Q: The target is a bacterial 8-oxo-dGTP diphosphatase.

Target sequence: MLEDCLEERFEFTGCKIALICDGQILTILRDDKEDIPWPNMWELPGGGREGNETPFECVAREIYEELSIQLSKADVIWSRLYPSMLDGNKKSVFLVGRLTQEQFESIIFGDEGQGYKLVSFEEFLTSDRVVPQLQERVRDYMEESL

Starting minibinder sequence: NESRRRESEQALRLLRALVVLIRQFGEDLSEETLDRYLAQAREIAAGAGDWDEETKEKLPEVQRILDQAEDDVRRAQ

Backbone model:
């Protein structure tokens, strides 16, 4: 699964990534707009597939656009396919990766969203302000990786 | 009761997450964060006497994994 998400071109609509820096998860606060899903909630970086991208190419492009960080394949340590949060008949890719403190400090935040922060796993997994499907996907990673 | 079970399961879930973080990211964690996570994991485990019985039965396996993860991180340093 992980190698396929780094190297293979297959059908998926988008991707999200949990980037872990010194044990904390990098989150983004969604815009507070009534006409979007999960307004004003904390989520993870990522977005929709463009062209014929691999999942890695998709998430790397989104991370660069959103955070001005160049993600490498070696930074990605886990992946799984899920039903899309917007259309359950389609697939999306969820990834987990490493982020160094230096990378975090180098973030230049883009125009989409209200801001970003690192949160503990406890906060991420228990907060009612975090998108619940993303909480479940992080739990899946933790359960599989034990 | 259901409240006790829920609290016990939440504590175990947090303990498991800390163990994964130590094992998967141990060399990438700052010394301060590693020490804090180890202490927090040991504290959660020490409080397991109050857990419901079903959840408590899962503790020994997680503790063995935690011990191994700590040893692995120390050996790599």
């Amino acid at each position: 699964m992980l190698e396929d998400c780094l190297e293979e071109r297959f059908e998926f609509t988008g991707c999200k990534i949990a980037l872990i820096c010194d044990g904390q998860i990098l989150t983004i606060l969604r815009d507070d707009k009534e006409d979007i899903p999960w307004p004003n909630m904390w989520e993870l970086p990522g977005g929709g597939r463009e062209g014929n991208e691999t999942p890695f190419e998709c998430v790397a492009r989104e991370i660069y656009e959103e955070l001005s960080i160049q993600l490498s394949k070696a930074d990605v340590i886990w992946s799984r396919l899920y039903p899309s949060m917007l259309d359950g008949n389609k697939k999306s890719v969820f990834l987990v990766g490493r982020l160094t403190q230096e990378q975090f400090e180098s973030i230049i935040f883009g125009d989409e969203g209200q801001g970003y922060k690192l949160v503990s796993f406890e906060e991420f997994l228990t907060s009612d302000r975090v998108v619940p499907q993303l909480q479940e996907r992080v739990r899946d990673y933790m359960e599989e990786s034990l | 009761n259901e409240s006790r079970r829920r609290e016990s399961e939440q504590a175990l879930r947090l303990l498991r997450a800390l163990v994964v973080l130590i094992r998967q990211f141990g060399e990438d964690l700052s010394e301060e964060t590693l020490d804090r996570y180890l202490a927090q994991a040991r504290e959660i485990a020490a409080g397991a006497g109050d857990w419901d019985e079903e959840t408590k039965e899962k503790l020994p396996e997680v503790q063995r994994i935690l011990d191994q993860a700590e040893d692995d991180v120390r050996r790599a340093q």

A: All structures and binding effects discussed here are computed, not measured.

Q: What do the binder mutations L29M and I65Q do in the first round?

A: Predicted binding is greatly reduced, so the starting design remains the incumbent. L29, in a binder loop, rests against target D22, and I65 in helix 3 meets target L146. Both replacements only graze the target. Binder V19 also loses target L146, and target Y141 trades binder V20 for F25. Looser packing may explain the loss, but neither mutation can be blamed alone.

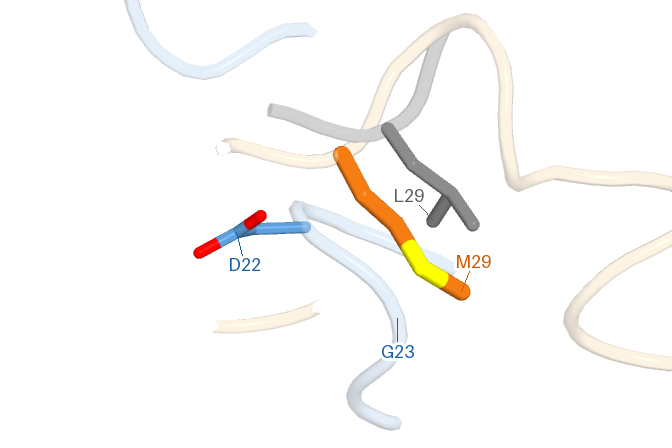
L29M beside target D22 and G23, with the old side chain gray, the new one orange and target residues blue. Dashes in these pictures mark polar contacts in a single prediction; only those that persist from model to model count as bonds in the text.

Q: What about R16F, in helix 1?

A: Predicted binding is essentially unchanged, and the incumbent stays. Arginine forms a salt bridge with target E143 and lies against target L146. Phenylalanine keeps only the packing, and binder R23 loses its hydrogen bond to the L146 backbone. The salt bridge appears dispensable.

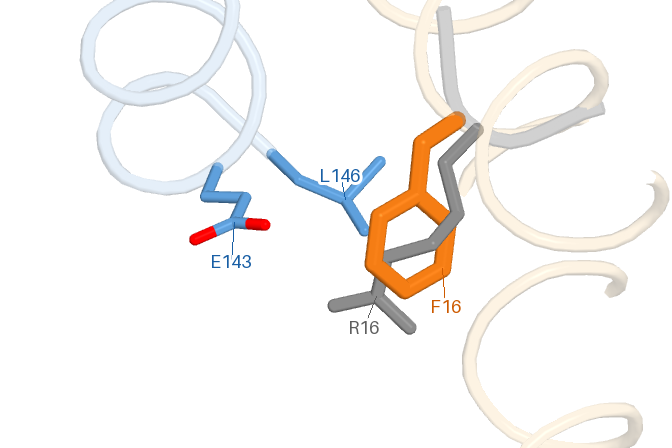
R16F with target E143 and L146.

Q: How do R23A and Q24E fare together?

A: The pair is predicted to be very damaging. In helix 1, binder R23 hydrogen-bonds to the backbone of target S145 and L146, whereas alanine makes no lasting contact. Binder position 24 only brushes the target before and after. Losing the arginine's bonds is a plausible cause, though the added negative charge could also matter.

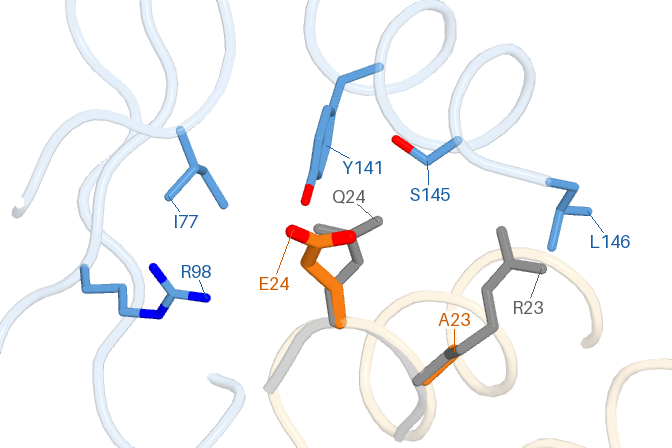
R23A and Q24E with target I77, R98, Y141, S145 and L146.

Q: And L14H?

A: It is predicted to be tolerated, without displacing the incumbent. The helix 1 leucine leans on target E122, which histidine hardly reaches, suggesting that this contact contributes little.

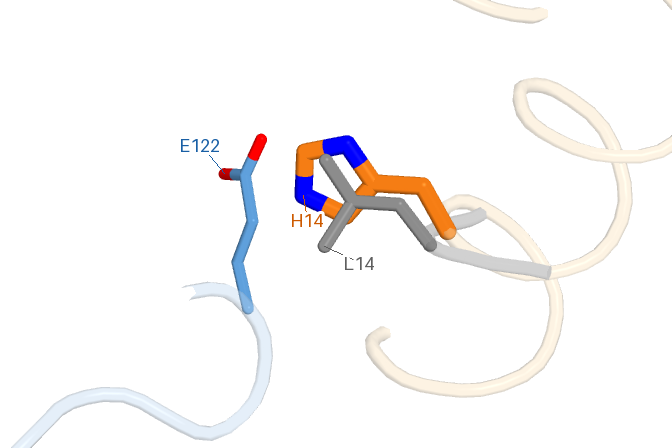
L14H next to target E122.

Q: What happens with L21F and Q24Y on the binder?

A: Predicted affinity is far lower. Binder L21 nestles against target F121 and M142, while binder Q24 skims the surface. The variant cannot be placed reliably, so its contacts are unknown. Two aromatic rings may crowd this face of helix 1, but that is conjecture.

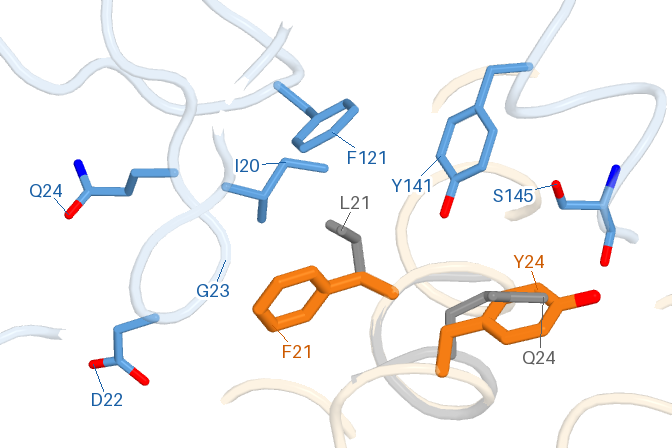
L21F and Q24Y laid onto the incumbent's pose, near target I20, F121, Y141 and S145.

Q: What does the round with F25R show?

A: The predicted effect is strongly negative. F25, late in the binder's helix 1, sits against target I20, I77 and R98. With arginine, no dependable binding arrangement emerges. A positive charge probably suits neither the two greasy isoleucines nor the target's own arginine.

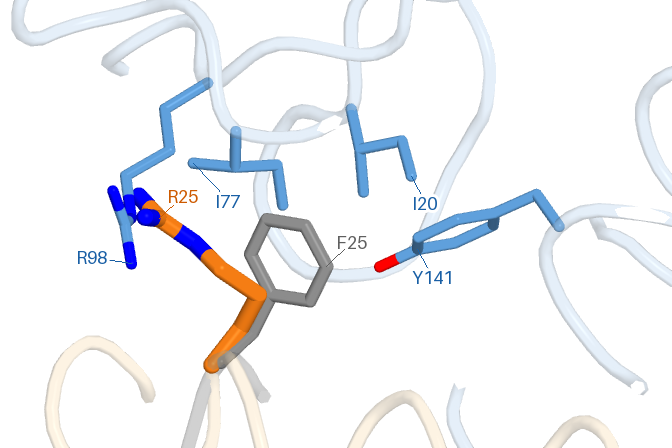
F25R laid onto the incumbent's pose, with target I20, I77, R98 and Y141.

Q: How about V20A with F25V?

A: This variant is predicted to bind much more weakly. Binder V20, in helix 1, fits among target Y141, M142, S145 and L146, and binder F25 covers the isoleucine patch. The variant's placement is uncertain. Shrinking both side chains plausibly removes too much hydrophobic surface, though their shares cannot be separated.

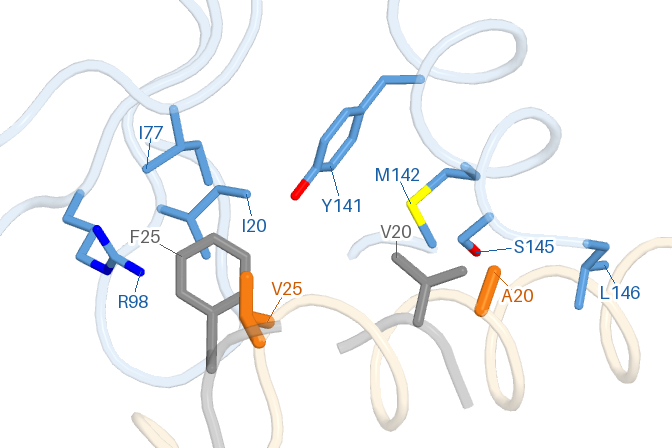
V20A and F25V with target I20, I77, R98, Y141, M142, S145 and L146.

Q: What does Q24S do alone?

A: Predicted binding is reduced. The binder's glutamine lightly touches target I77, R98, Y141 and S145. The shorter serine no longer reaches I77, and binder R23 loses its bond to the target L146 backbone. That bond also disappears harmlessly with R16F, so the contacts do not fully explain the drop.

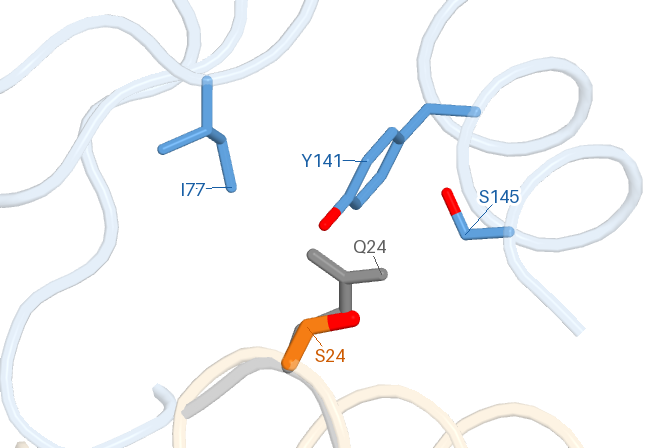
Q24S with target I77, Y141 and S145.

Q: And R16E combined with Q24D?

A: Predicted affinity is about the same, so neither is kept. Binder E16 still touches target L146 but lacks the E143 salt bridge. Binder D24 meets target I77 and hydrogen-bonds to target Y141 and, through its own backbone, R98. Binder R23 gains a bond to target S145 and loses the one to L146, while binder L14 and V19 lose their packing. Gains and losses may cancel.

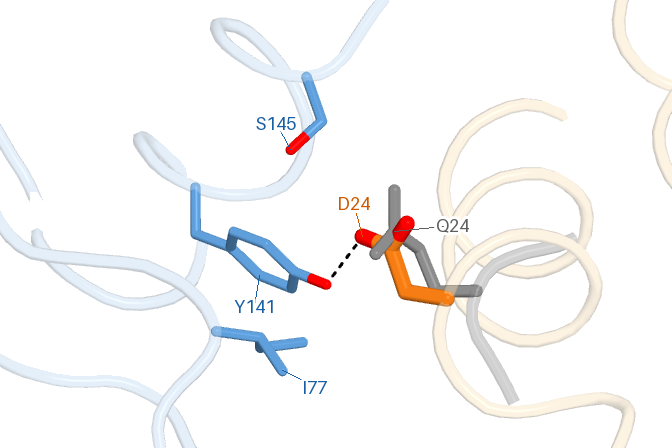
Q24D with target I77, Y141 and S145.

Q: What comes of F25L?

A: It is predicted to be tolerated, and the incumbent stands. Leucine retains contact with target I20 but gives up I77 and R98. A sizeable nonpolar side chain against I20 seems sufficient, even without a ring.

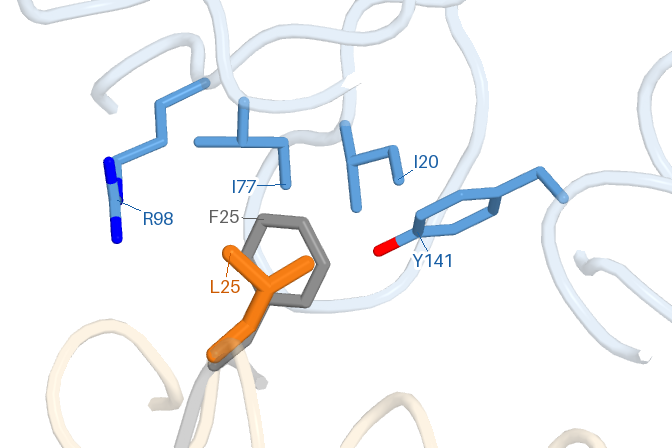
F25L with target I20, I77, R98 and Y141.

Q: And F25D?

A: Predicted binding is sharply reduced. Aspartate replaces the ring's packing with a salt bridge to target R98, while binder D28 loses its own bridge to that arginine and binder V20 loses target Y141. The design apparently sacrifices hydrophobic contact merely to exchange one ion pair for another.

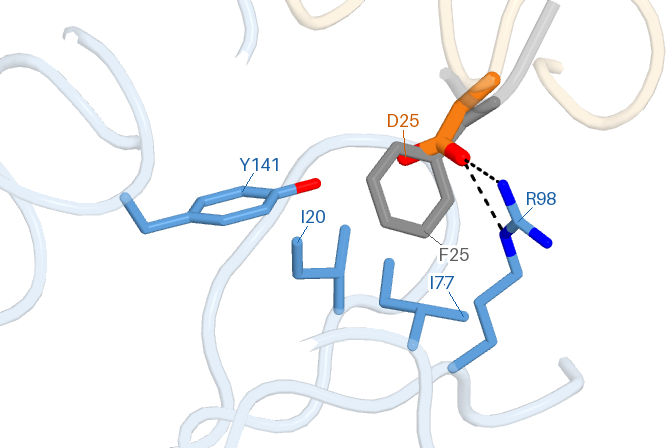
F25D with target I20, I77, R98 and Y141.

Q: How does the round with L14K and Q24I go?

A: The predicted effect is neutral, and neither carries forward. Binder K14 keeps the packing against target E122 and adds a salt bridge, and the backbone of binder I24 bonds to target R98. Possibly offsetting this, binder V20 loses target Y141 and binder R23 loses its bond to target L146.

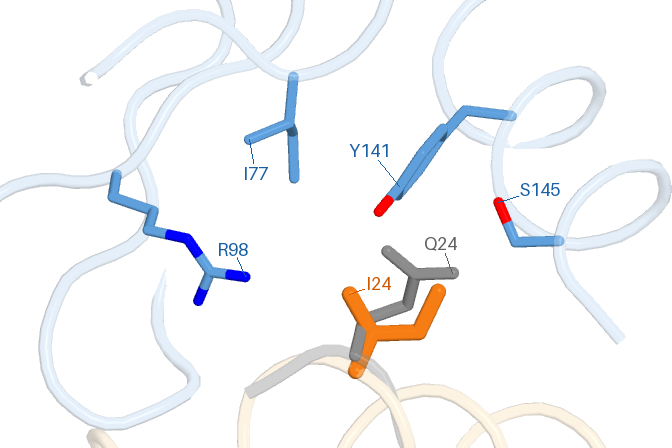
Q24I with target I77, R98, Y141 and S145.

Q: What about F25Y?

A: It is predicted to be highly damaging. Tyrosine preserves the contacts with target I20, I77 and R98 and adds a hydrogen bond to Y141, while binder R23 loses its bond to target L146. These contacts do not account for so large a loss. Perhaps stripping water from the hydroxyl costs more than its new bond repays.

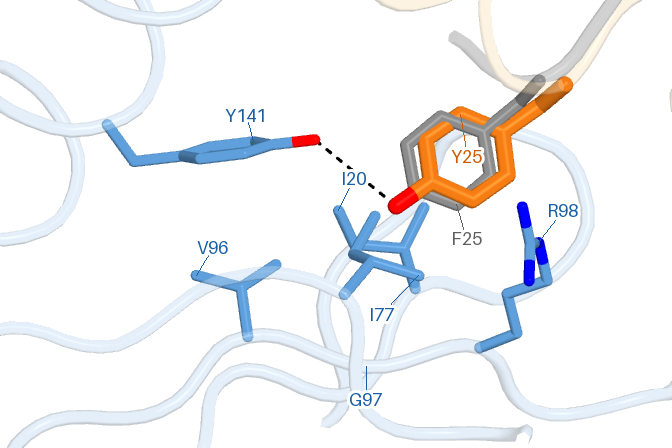
F25Y with target I20, I77, V96, G97, R98 and Y141.

Q: What does R16K do?

A: Predicted binding is improved, and this variant becomes the incumbent. Like arginine, lysine pairs with target E143 and lies along L146. Binder L21 gains contact with target I20, and binder R23 loses its bond to target L146. Since the salt bridge seemed dispensable earlier, the benefit may reflect a subtly different seating of the helix.

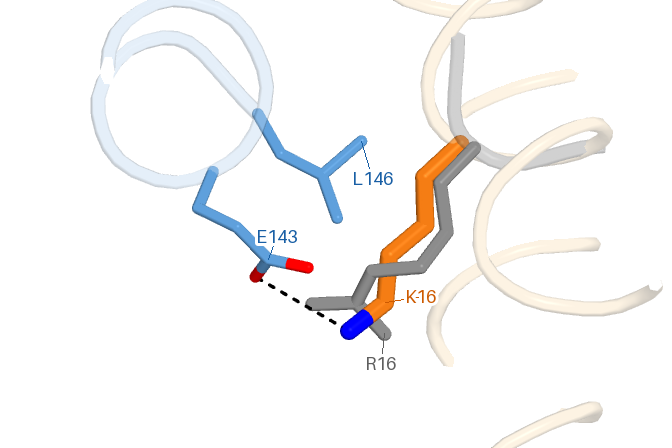
R16K with target E143 and L146.

Q: How does V20L fare on that background?

A: Predicted affinity is much lower. Leucine touches the same target residues as valine, Y141, M142, S145 and L146, but neighboring binder L21 loses target I20 and M142. The larger side chain may prop the helix away from the surface.

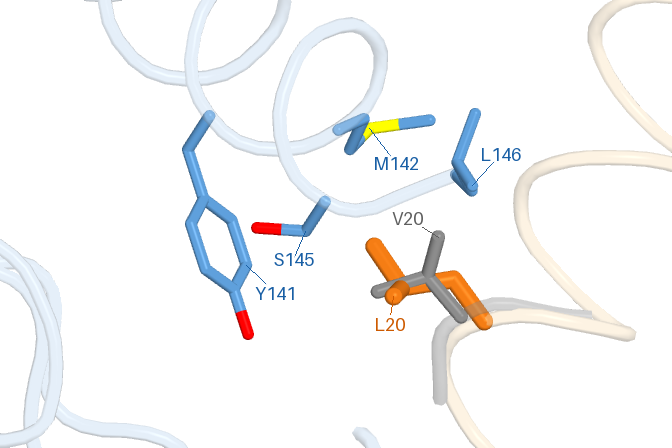
V20L among target Y141, M142, S145 and L146.

Q: And Q24K together with F25Y?

A: The predicted effect is strongly negative. In this incumbent, binder Q24 hydrogen-bonds to target Y141 and, by its backbone, to R98. Lysine keeps the backbone bond and touches target S145, while binder Y25 retains the ring's packing and takes over the bond to Y141. Binder V20 and L21 lose target Y141 and I20, respectively. F25Y was very damaging alone, so lysine need not be responsible.

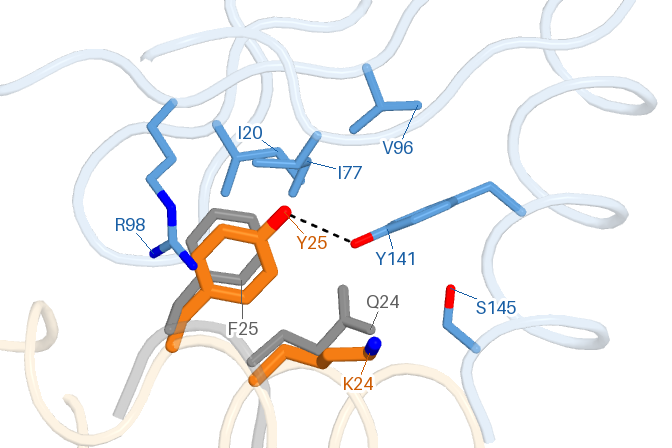
Q24K and F25Y with target I20, I77, V96, R98, Y141 and S145.

Q: What happens with R13L and R42K?

A: The pair is predicted to be advantageous, and both join R16K in the new incumbent. Binder R13, in helix 1, holds a positive charge close to target R139. Leucine still lies against R139 and also reaches target L125. Binder K16 adds packing with target E143, and binder A17 with target F121, although binder L21 loses target M142. Position 42, in the binder's helix 2, has no stable target contact either way. Relief of repulsion and added packing at 13 are the likelier explanation, but the mutations are not tested separately.

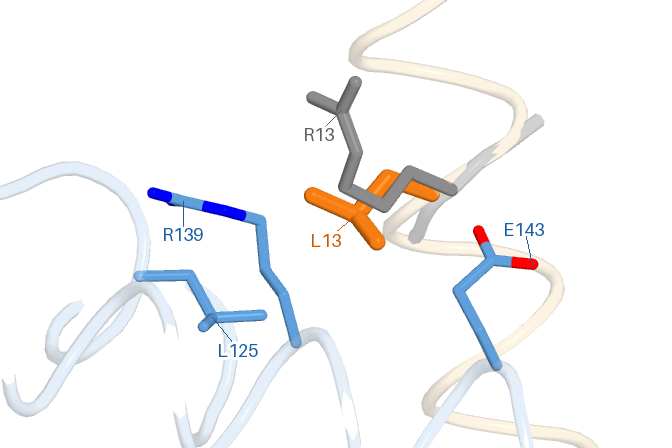
R13L with target L125, R139 and E143.

Q: What about A17I?

A: The variant is predicted to bind more weakly, so alanine stays. In helix 1, binder A17 sits against target F121 and M142. Isoleucine adds target L125, while binder L21 gains target G23 and binder Q24 gains target S145. However, binder L13 loses target L125 and R139, and binder K16 loses its packing with target E143. The extra bulk seems to displace useful neighbors.

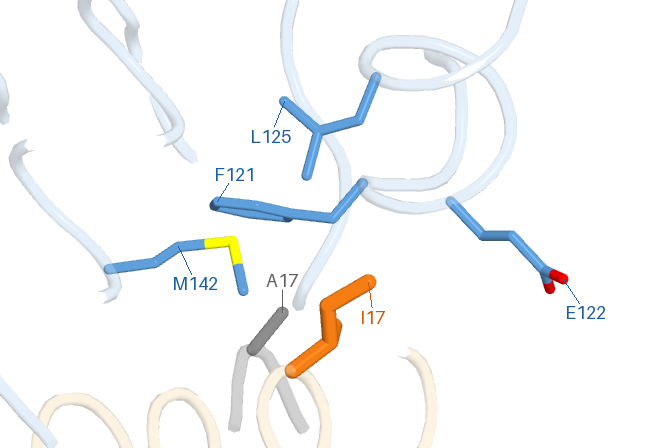
A17I with target F121, E122, L125 and M142.

Q: Which design is best overall?

A: The one carrying R13L, R16K and R42K, which is predicted to bind far more tightly than the starting design.

Final sequence: NESRRRESEQALLLLKALVVLIRQFGEDLSEETLDRYLAQAKEIAAGAGDWDEETKEKLPEVQRILDQAEDDVRRAQ

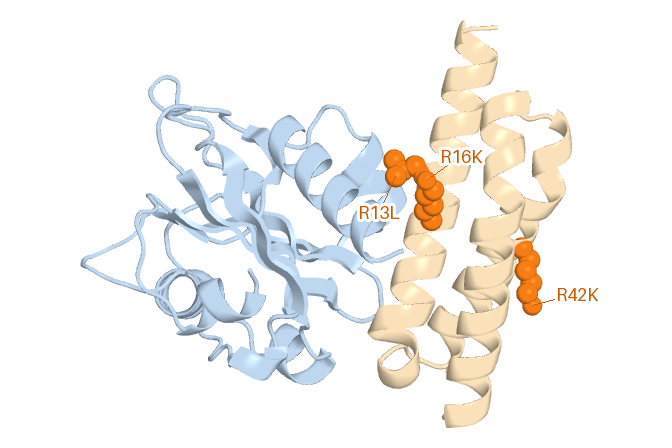
The final complex, with the target pale blue, the binder pale orange and the side chains from R13L, R16K and R42K as orange spheres.

Q: What does this target want from a binder?

A: The predictions favor a closely fitted, largely nonpolar face on helix 1. At its center, binder V20 sits among target Y141, M142, S145 and L146, with a small A17 and L21 against target F121. Binder position 25 does best with phenylalanine or leucine against target I20. The favored design also has leucine at 13, avoiding a like charge beside target R139, and lysine at 16 by target E143.

Polar contacts surround that face in the model. Binder R23 bonds to the target S145 backbone, and binder D28 pairs with target R98. Binder S30 and T33 bond to target D22, and binder Y37 to the target G23 backbone, though none of these is probed by a single mutation. Binder position 14 appears permissive, while 24 accepts aspartate or isoleucine in the pairs tried but fares worse with serine.

The predictions argue against extra bulk at 17 or 20 and against a charge or hydroxyl at 25. Paired mutations also suggest caution about replacing binder L21, R23, L29 or I65. A new hydrogen bond or salt bridge does not by itself raise predicted affinity here, and preserving the hydrophobic fit appears to matter more.